# Antibody Fv design against a Microgenomates cysteine methyltransferase

The target is a cysteine methyltransferase from the Microgenomates group, possibly one domain of it.

Target sequence: MKQLHNKNQEVFNLIARIPKGKVTTYGALASKINTSARAVGTILHSNPDPQRYPCHRVVRSDGSLATGYAFGGKQEQMRKLKEEGVVFKHGRVVL

Starting Fv, numbered sequentially along each chain: VH: EVQLVESGGGLMRPGGSLKLSCAASGFTFSSYFMSWVRQTPEKRLEWVAYINPDGGDTYYADTEKGRFTISRDNAKNTLYLQLSSLKIEDTAMYYCVRGYTSPIFIYYWGQGTSVTVSS VL: DIKMTQSPSSMYASLGERVTFTCKASQDVYGWLSWFQQRPGKSPKTLIYRSDKLADGVPSRFSGSGSGQDYSLTISSLEYEDMGVYFCLQDLDIPLTFGGGTKLELK

Here is the predicted structure of the unmutated complex.
């Protein structure tokens, strides 16, 4: 019997490939798995292992951070990104 | 020992161009963000630009973006700043600055090279 | 842009005194703040990064503190070599912005 494969694991596998100092957007991920940016946000909120699946590297298309980052909120996401060398201008990641 | 030696400063007229260089030694140059910071005659410090380790991403103070270009040659361990369309207010001591761990961009300072723009 | 305000612009102190410099940001900088010393005729030298971390080779009499918009640099016991100008910098956001500096002179 084949194991069922789901969109959650596809998203987590994609973000596992994002290197330190780089980001992607909810929209870019959504396009790759044929779903909505809102659905990607819901999936990322359920992240079982933030060390393996760096969801902090996912930002909005305008570079802003989502208020609902599950592992410490917006300020903690910003801190993680800055420690990885991501640059901010006026509170937004420079894309 | 980290060493940063700037050169290429001088006396220029408004509208001129000048290329500053910074020779780096004592560390793995290609692993660090590099910056230019200037100090005006009034002693104010102003960030000018920085560049990521591989040279692919550059960031500028808004007022300098169209006139100045930061670049690096990792094979020569050299940082550059091309100054174009010079103005009197560009008169300053220009410092080459190395980062520290990746989130800290302003950490090791060079000796500076002087640029004077006057008519 | 984040404005950094340092006051006073100058101060005098005696050897052995405790000296405190202050720096106020126009918005929360979340501890992304550095302190620099510039001795007369020299280039700046980093003293503190990340608001409270001592830079390599800096004497332990220097310390940094603060949070939010309000940050301080303290010299626990002033020494002759500490004369110069002290600058703060926020490195949360580009453009990176410096305070105007505070000049320290010995009595």
């Amino acid at each position: 019997m084949k194991q069922l494969h789901n969109k959650n694991q596809e998203v987590f596998n994609l973000i596992a490939r994002i290197p330190k100092g780089k980001v992607t957007t909810y929209g870019a991920l959504a396009s790759k798995i044929n779903t909505s940016a809102r659905a990607v946000g819901t999936i990322l909120h359920s992240n079982p292992d933030p060390q393996r699946y760096p969801c902090h590297r996912v930002v909005r298309s305008d570079g802003s951070l989502a208020t609902g980052y599950a592992f410490g909120g917006k300020q903690e996401q910003m801190r993680k990104l800055k420690e990885e060398g991501v640059v901010f201008k006026h509170g937004r990641v420079v894309l | 020992e980290v060493q940063l030696v700037e050169s290429g400063g001088g006396l220029m007229r408004p509208g001129g161009s000048l290329k500053l260089s910074c020779a780096a030694s004592g560390f793995t140059f290609s692993s660090y963000f590099m910056s230019w910071v200037r100090q005006t005659p009034e002693k104010r410090l102003e960030w000018v630009a920085y560049i990521n380790p591989d040279g692919g991403d550059t960031y500028y103070a808004d007022t300098e973006k169209g006139r100045f270009t930061i670049s690096r040659d990792n094979a020569k361990n050299t940082l550059y700043l091309q100054l174009s369309s010079l103005k009197i207010e560009d008169t300053a001591m220009y410092y080459c600055v190395r980062g520290y761990t990746s989130p800290i961009f302003i950490y090791y300072w060079g000796q500076g090279t002087s640029v004077t723009v006057s008519s | 842009d984040i404005k950094m305000t340092q006051s006073p612009s100058s101060m005098y102190a005696s050897l052995g005194e405790r000296v405190t410099f202050t720096c106020k940001a126009s918005q929360d900088v979340y501890g992304w703040l550095s302190w620099f010393q510039q001795r007369p005729g020299k280039s700046p030298k980093t003293l503190i990064y990340r608001s409270d971390k001592l830079a390599d080779g800096v004497p332990s009499r220097f310390s940094g503190s603060g949070s939010g918009q309000d940050y301080s640099l303290t010299i626990s016991s002033l020494e002759y070599e500490d004369m110069g100008v002290y600058f703060c910098l926020q490195d949360l956001d580009i453009p990176l912005t410096f305070g105007g500096g505070t000049k320290l002179e010995l009595k």

All structures and binding effects here are computed, and would need experiments to confirm them.

## CDR-L3 and the target loop around His90

The first mutant changes VL Asp93 to Glu. The aspartate, in CDR-L3, lies against target Phe88, Lys89 and His90 and hydrogen bonds to the backbone of His90 and Gly91. The mutation is predicted to be beneficial, and this mutant becomes the baseline.

Glutamate makes the same contacts. Elsewhere, VL Tyr30 gains packing against target Met78, while VL Trp32 loses its contact with Arg79. The extra methylene may let the carboxylate reach the target backbone with the light chain seated more comfortably, though the contacts do not show a clear cause.

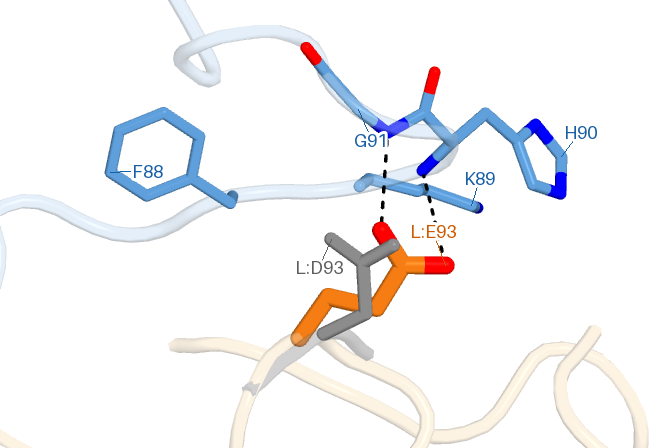
VL Asp93 to Glu beside target Phe88, Lys89, His90 and Gly91, with the old side chain in gray, the new one in orange and target residues in blue. Each close-up shows one of several predicted models, with close polar atoms joined by dashes; the description keeps to bonds found in a majority of the models.

## CDR-H2 and CDR-L2

VH Asp57, in CDR-H2, forms a salt bridge with Lys22 in a target loop. Changing VH Asp57 to Ser is predicted to be neutral, so the baseline keeps aspartate. Serine makes no lasting contact with the target. The bridge seems to contribute little, perhaps because water competes well for both charged groups.

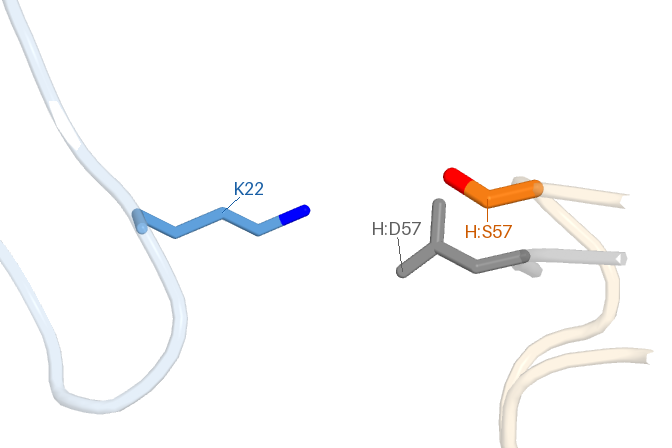
VH Asp57 to Ser, shown with target Lys22.

The next mutation is VL Ser51 to Ala, at a CDR-L2 position with no stable target contact. The predicted effect is neutral, and the mutation is not kept. Alanine also stays clear of the target, so removing the hydroxyl probably leaves the interface undisturbed.

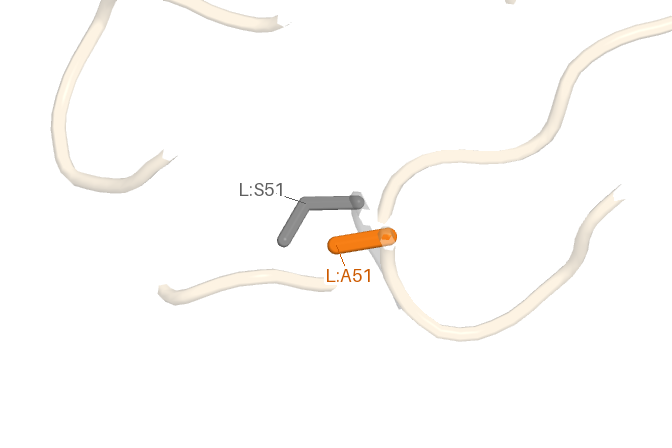
VL Ser51 to Ala, with no target residue near enough to draw.

## CDR-H3 at the end of the target helix

In the baseline, VH Ser102 of CDR-H3 only grazes the target from Lys82 to Gly85, where a helix gives way to a loop. For VH Ser102 to Lys, the prediction is neutral, and serine stays.

Lysine packs against target Glu84, while VH Pro103 loses its contact with Lys82. Despite the nearby glutamates, no salt bridge appears. The new contact may simply offset the lost one.

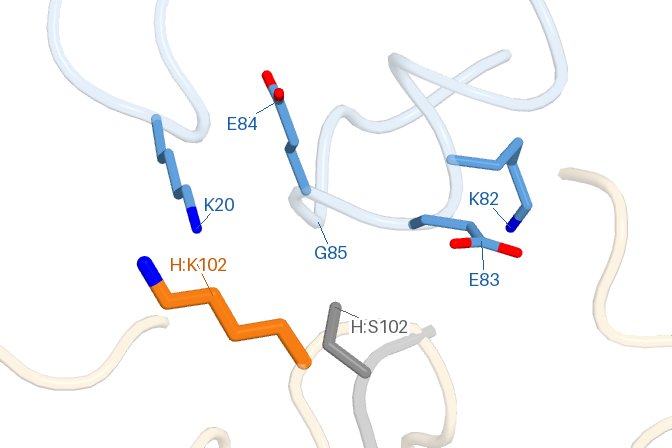
VH Ser102 to Lys among target Lys20, Lys82, Glu83, Glu84 and Gly85.

The neighboring proline rests against target Lys82 and Glu83. Mutating VH Pro103 to Gly is predicted to be beneficial, and the baseline now carries VH Gly103 along with VL Glu93.

Glycine forms a backbone-to-backbone hydrogen bond with target Glu83, and VH Phe105 gains packing against Gly85. Proline has no amide hydrogen to donate, and its ring restricts the backbone. Glycine supplies that hydrogen and has no side chain in the way, which probably lets CDR-H3 settle close to the end of the helix.

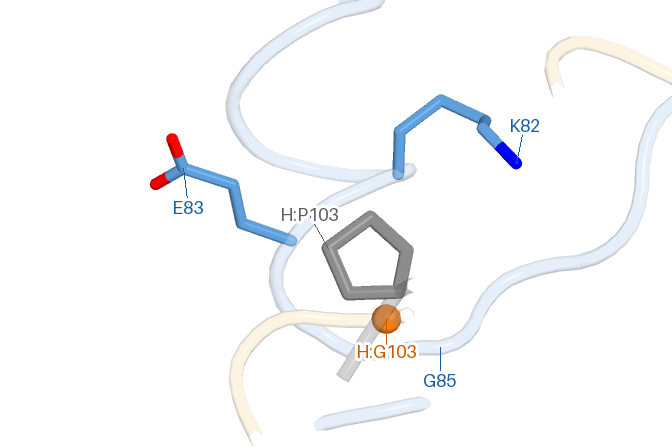
VH Pro103 to Gly next to target Lys82, Glu83 and Gly85.

On this baseline, VH Ser102 brushes target Lys82 and Glu83. The mutation VH Ser102 to Thr is predicted to be deleterious and is dropped.

Threonine touches the same residues just as lightly, but the hydrogen bond between VH Gly103 and target Glu83 disappears. Since the larger lysine was tolerated here on the earlier baseline, size alone is an unlikely cause. Threonine branches right next to the backbone, which may disfavor the shape this loop needs.

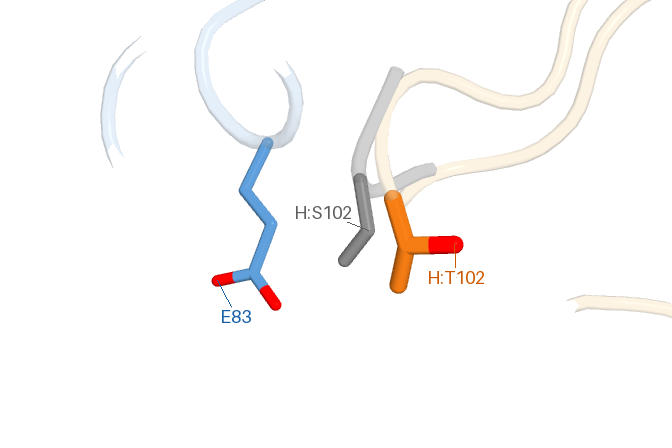
VH Ser102 to Thr, shown with target Glu83.

## Aromatic residues of CDR-H2, CDR-L1 and CDR-H1

VH Tyr59, in CDR-H2, lays its ring against target Val87 and Val94. Changing VH Tyr59 to Val has a deleterious predicted effect, and the baseline retains tyrosine.

The new valine only just reaches target Val87 and loses Val94. Although hydrophobic, it is probably too short to cover this nonpolar patch, which a broad aromatic ring can span.

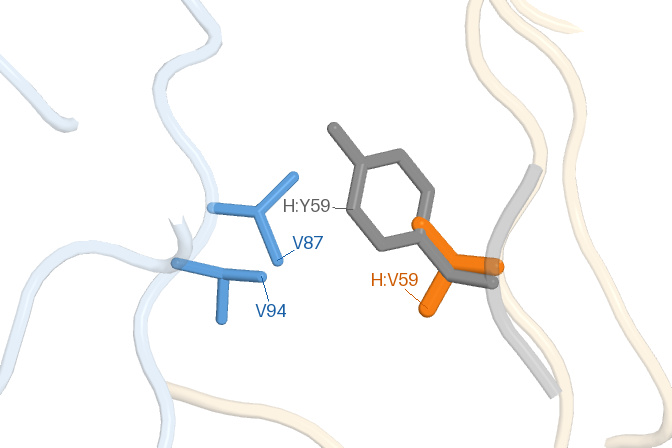
VH Tyr59 to Val opposite target Val87 and Val94.

Another tyrosine, VL Tyr30 of CDR-L1, sits against Gln75 and Met78 on the target helix. The mutant with VL Tyr30 to Ser is predicted to be neutral and is not carried forward.

Serine keeps only a faint contact with target Gln75. Packing on this part of the helix appears to matter less than packing on the two valines. The result also suggests that the contact with Met78 is not the main reason for the earlier gain from VL Glu93.

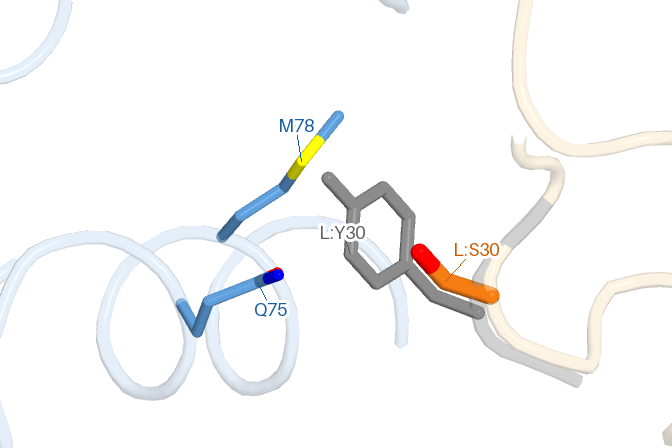
VL Tyr30 to Ser beside target Gln75 and Met78.

In CDR-H1, the mutation VH Phe33 to Met replaces a ring that makes slight contact with target Gly85. It comes out neutral in the prediction, leaving the baseline unchanged.

Methionine has no persistent target contact, and VH Phe105 also stops packing against Gly85. Both losses are tolerated, which suggests that side-chain contact with this glycine adds little.

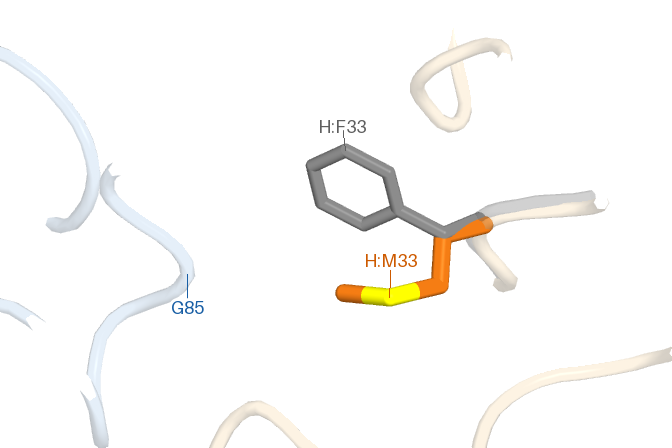
VH Phe33 to Met near target Gly85.

## CDR-H3 beside Glu83

VH Gly103 meets the target through its backbone hydrogen bond with Glu83. The mutation VH Gly103 to Asp is predicted to be deleterious, so glycine remains.

Aspartate presses against target Glu83, bringing like charges together, and the backbone bond is gone. VH Ser102 picks up a hydrogen bond to the Glu83 backbone, VL Trp32 shifts from Glu83 to Arg79, and VH Phe105 leaves Gly85. The added side chain probably blocks the close approach that glycine allows, with charge repulsion as a possible further cost.

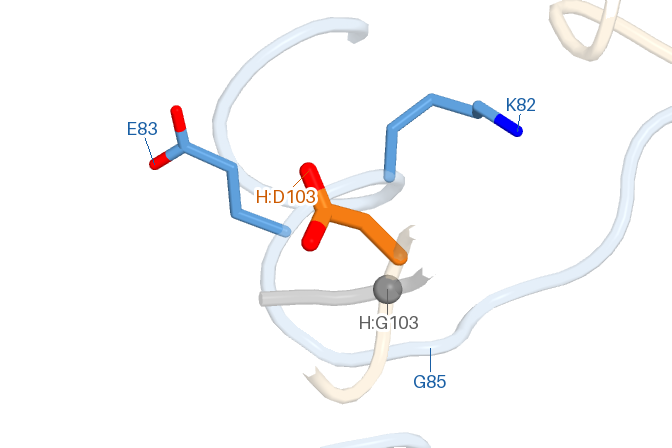
VH Gly103 to Asp with target Lys82, Glu83 and Gly85.

The next mutant changes VH Ser102 to Arg, again replacing a residue that only skims target Lys82 and Glu83. Its predicted effect is neutral, and it is set aside.

Like lysine, arginine packs against target Glu84 without forming a salt bridge. The bond between VH Gly103 and target Glu83 is lost, as it is with threonine, so that loss does not settle the outcome by itself. A long side chain may make up for it by reaching Glu84, which threonine does not do.

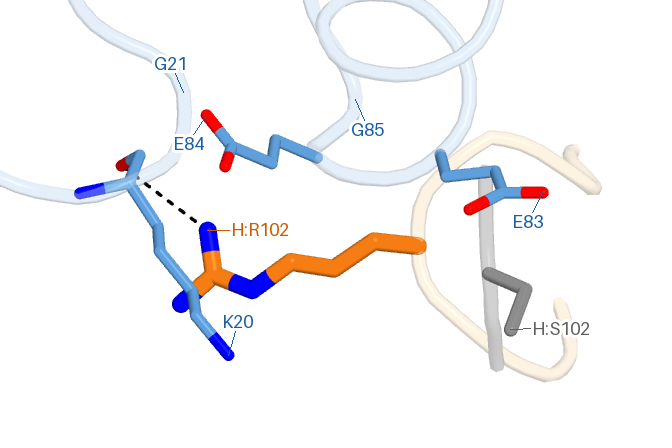
VH Ser102 to Arg among target Lys20, Gly21, Glu83, Glu84 and Gly85.

## CDR-L2 and CDR-L1

VL Asp52, in CDR-L2, has no regular contact with the target. Mutating VL Asp52 to Ser is predicted to be neutral, and the baseline stands. Serine makes no contact either, and the position is probably too far from the target for its charge to matter much.

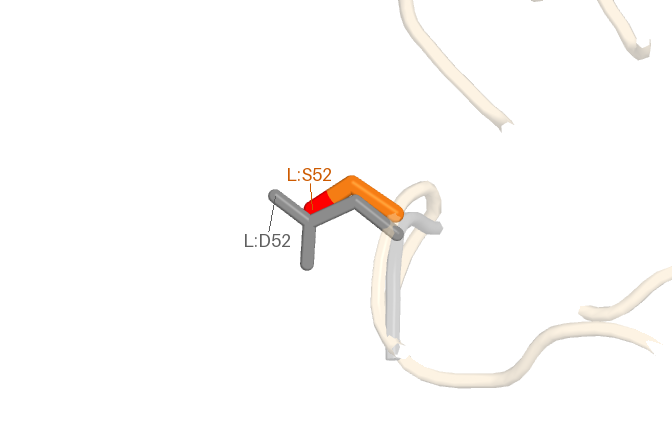
VL Asp52 to Ser, with no target residue within drawing range.

VL Trp32, in CDR-L1, packs against Lys82 and Glu83 on the target helix. The prediction for VL Trp32 to Glu is deleterious, and tryptophan is retained.

Glutamate stays against target Lys82 and forms a salt bridge with it, but the surrounding contacts rearrange. Lys82 loses its hydrogen bonds to the backbone of VL Asp91 and VL Leu92 and comes close to the like charge of VL Arg50. It gains a bond to the VH Gly103 backbone and contact with VH Phe105, which leaves Gly85. The tryptophan ring likely helps hold the lysine in position against CDR-L3, and the new salt bridge does not appear to repay the loss of that arrangement.

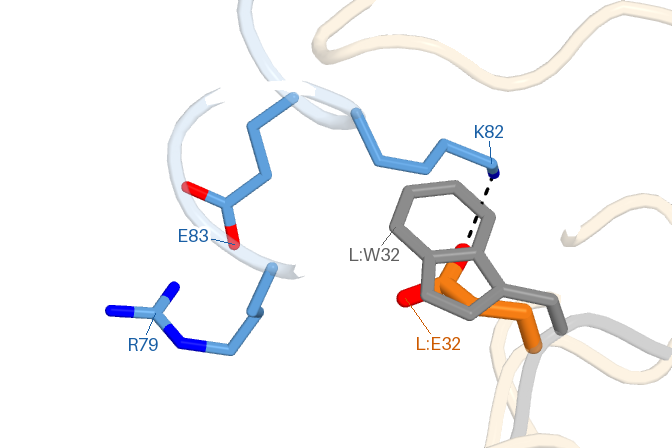
VL Trp32 to Glu facing target Arg79, Lys82 and Glu83.

## CDR-H3 from Lys82 to Val87

VH Phe105, in CDR-H3, rests on target Gly85. The mutation VH Phe105 to Met is predicted to be beneficial. It joins VL Glu93 and VH Gly103 in the baseline.

Methionine makes only marginal contact with target Gly85, so the contacts do not explain the gain. One possibility is that a slimmer, more flexible hydrophobic side chain fits more easily between CDR-H3 and the target.

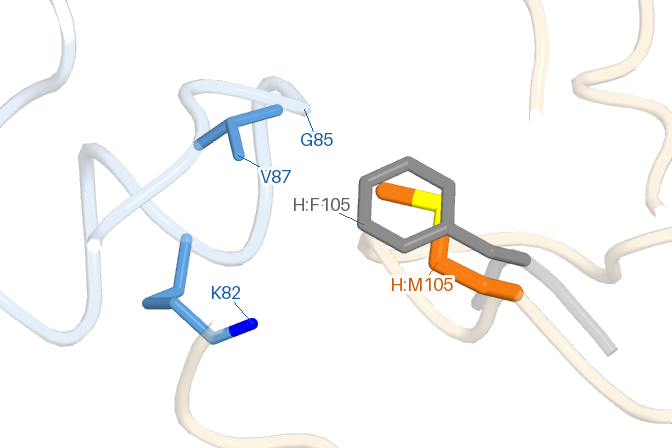
VH Phe105 to Met near target Lys82, Gly85 and Val87.

The next mutation is VH Gly103 to Ile, at the residue whose backbone still hydrogen bonds to that of target Glu83. It is predicted to be strongly deleterious and is discarded.

Isoleucine packs against target Glu83 and Glu84, but the backbone bond is lost, as is the salt bridge between VL Arg50 and Glu83. VL Asp1 gains a hydrogen bond to His90 and VL Leu92 gains packing on Lys82, evidently without making up the difference. Proline, aspartate and isoleucine all fare worse than glycine here, and all lack its backbone bond. The likely common cause is too little room for a side chain, with a bulky branched one especially disruptive.

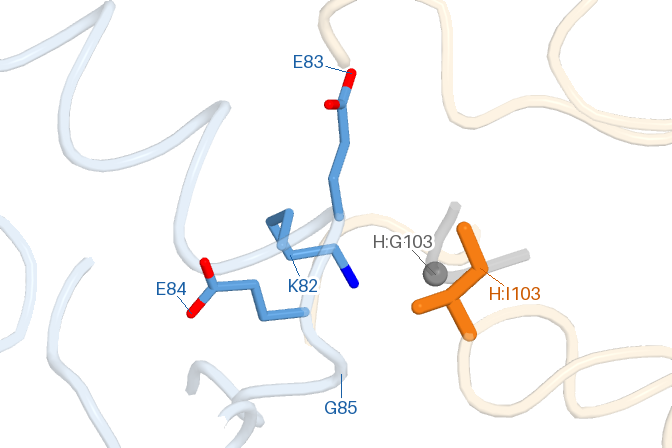
VH Gly103 to Ile against target Lys82, Glu83, Glu84 and Gly85.

## The target loops at Lys22 and Phe88

Changing VH Asp57 to Glu lengthens the side chain that pairs with target Lys22. The predicted result is neutral, and aspartate stays in the baseline.

Glutamate preserves the salt bridge. With aspartate, glutamate and serine all performing similarly, neither the length nor the charge of this side chain seems important.

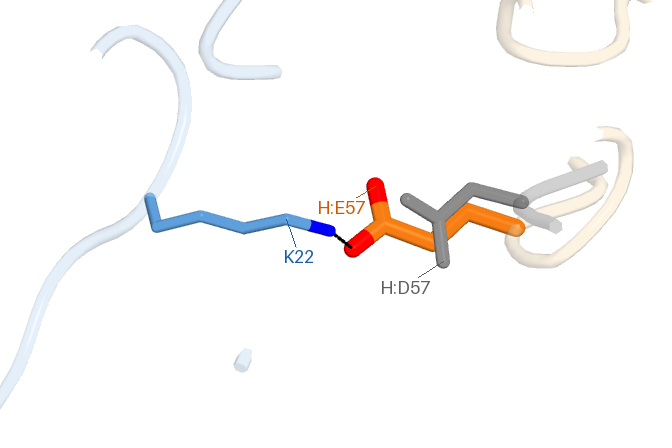
VH Asp57 to Glu, shown with target Lys22.

VL Ile94, in CDR-L3, packs against target Val87 and Lys89, and its backbone hydrogen bonds to the backbone of Phe88. For VL Ile94 to Arg, the predicted effect is strongly deleterious, and the mutation is rejected.

The mutant yields no reliable model of the complex, so its contacts cannot be described. A long cationic side chain plausibly fits poorly between a valine and a lysine, and it could disturb the backbone pairing as well.

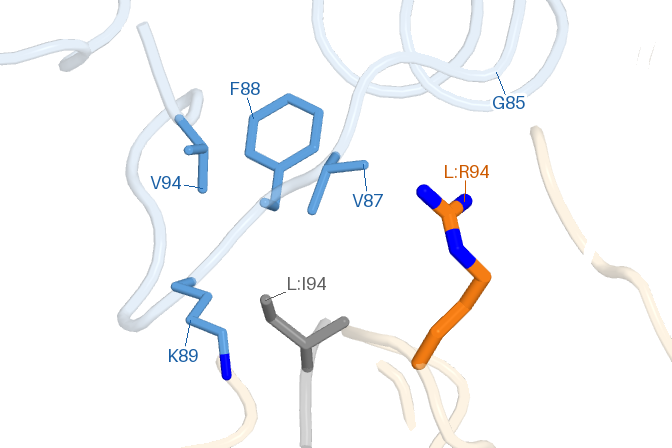
VL Ile94 to Arg with target Gly85, Val87, Phe88, Lys89 and Val94.

## The resulting design

The best design carries VL Asp93 to Glu, VH Pro103 to Gly and VH Phe105 to Met. It is predicted to be a large improvement over the starting Fv, and its interface is modelled with confidence.

Final Fv: VH: EVQLVESGGGLMRPGGSLKLSCAASGFTFSSYFMSWVRQTPEKRLEWVAYINPDGGDTYYADTEKGRFTISRDNAKNTLYLQLSSLKIEDTAMYYCVRGYTSGIMIYYWGQGTSVTVSS VL: DIKMTQSPSSMYASLGERVTFTCKASQDVYGWLSWFQQRPGKSPKTLIYRSDKLADGVPSRFSGSGSGQDYSLTISSLEYEDMGVYFCLQDLEIPLTFGGGTKLELK

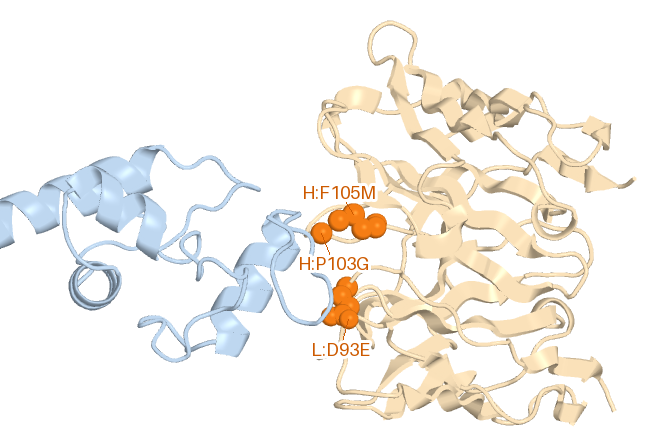
The whole final complex, with the target in pale blue, the binder in pale orange and the side chains that differ from the start as orange spheres.

## What the target wants from a binder

The predictions favor a binder that fits closely against the helix end at target Lys82 and Glu83 and follows the loop from Val87 to Gly91, making much use of backbone hydrogen bonds. At the helix, they favor glycine at VH 103 to pair with the Glu83 backbone, and tryptophan at VL 32 to pack on Lys82 while the backbone of VL Asp91 and VL Leu92 bonds to it. VL Arg50 forms a salt bridge with Glu83 in the final model, though it is not tested by mutation. Methionine is preferred to phenylalanine at VH 105, for reasons that remain unclear.

Along the loop, the predictions favor glutamate over aspartate at VL 93, where the side chain bonds to the backbone of target His90 and Gly91. They also favor the hydrophobic isoleucine at VL 94 against target Val87, and a large ring such as tyrosine at VH 59 to cover Val87 and Val94. VH 33, VH 57, VL 30, VL 51 and VL 52 tolerate the substitutions tried, and VH 102 accepts lysine or arginine without gain.

The changes to avoid, by these predictions, are a side chain at VH 103, threonine at VH 102, a short residue at VH 59, and a charged replacement like glutamate for VL Trp32 or arginine for VL Ile94. None of the charges introduced near an oppositely charged target residue improves predicted binding, so close fit and backbone pairing look like better guides here than added salt bridges.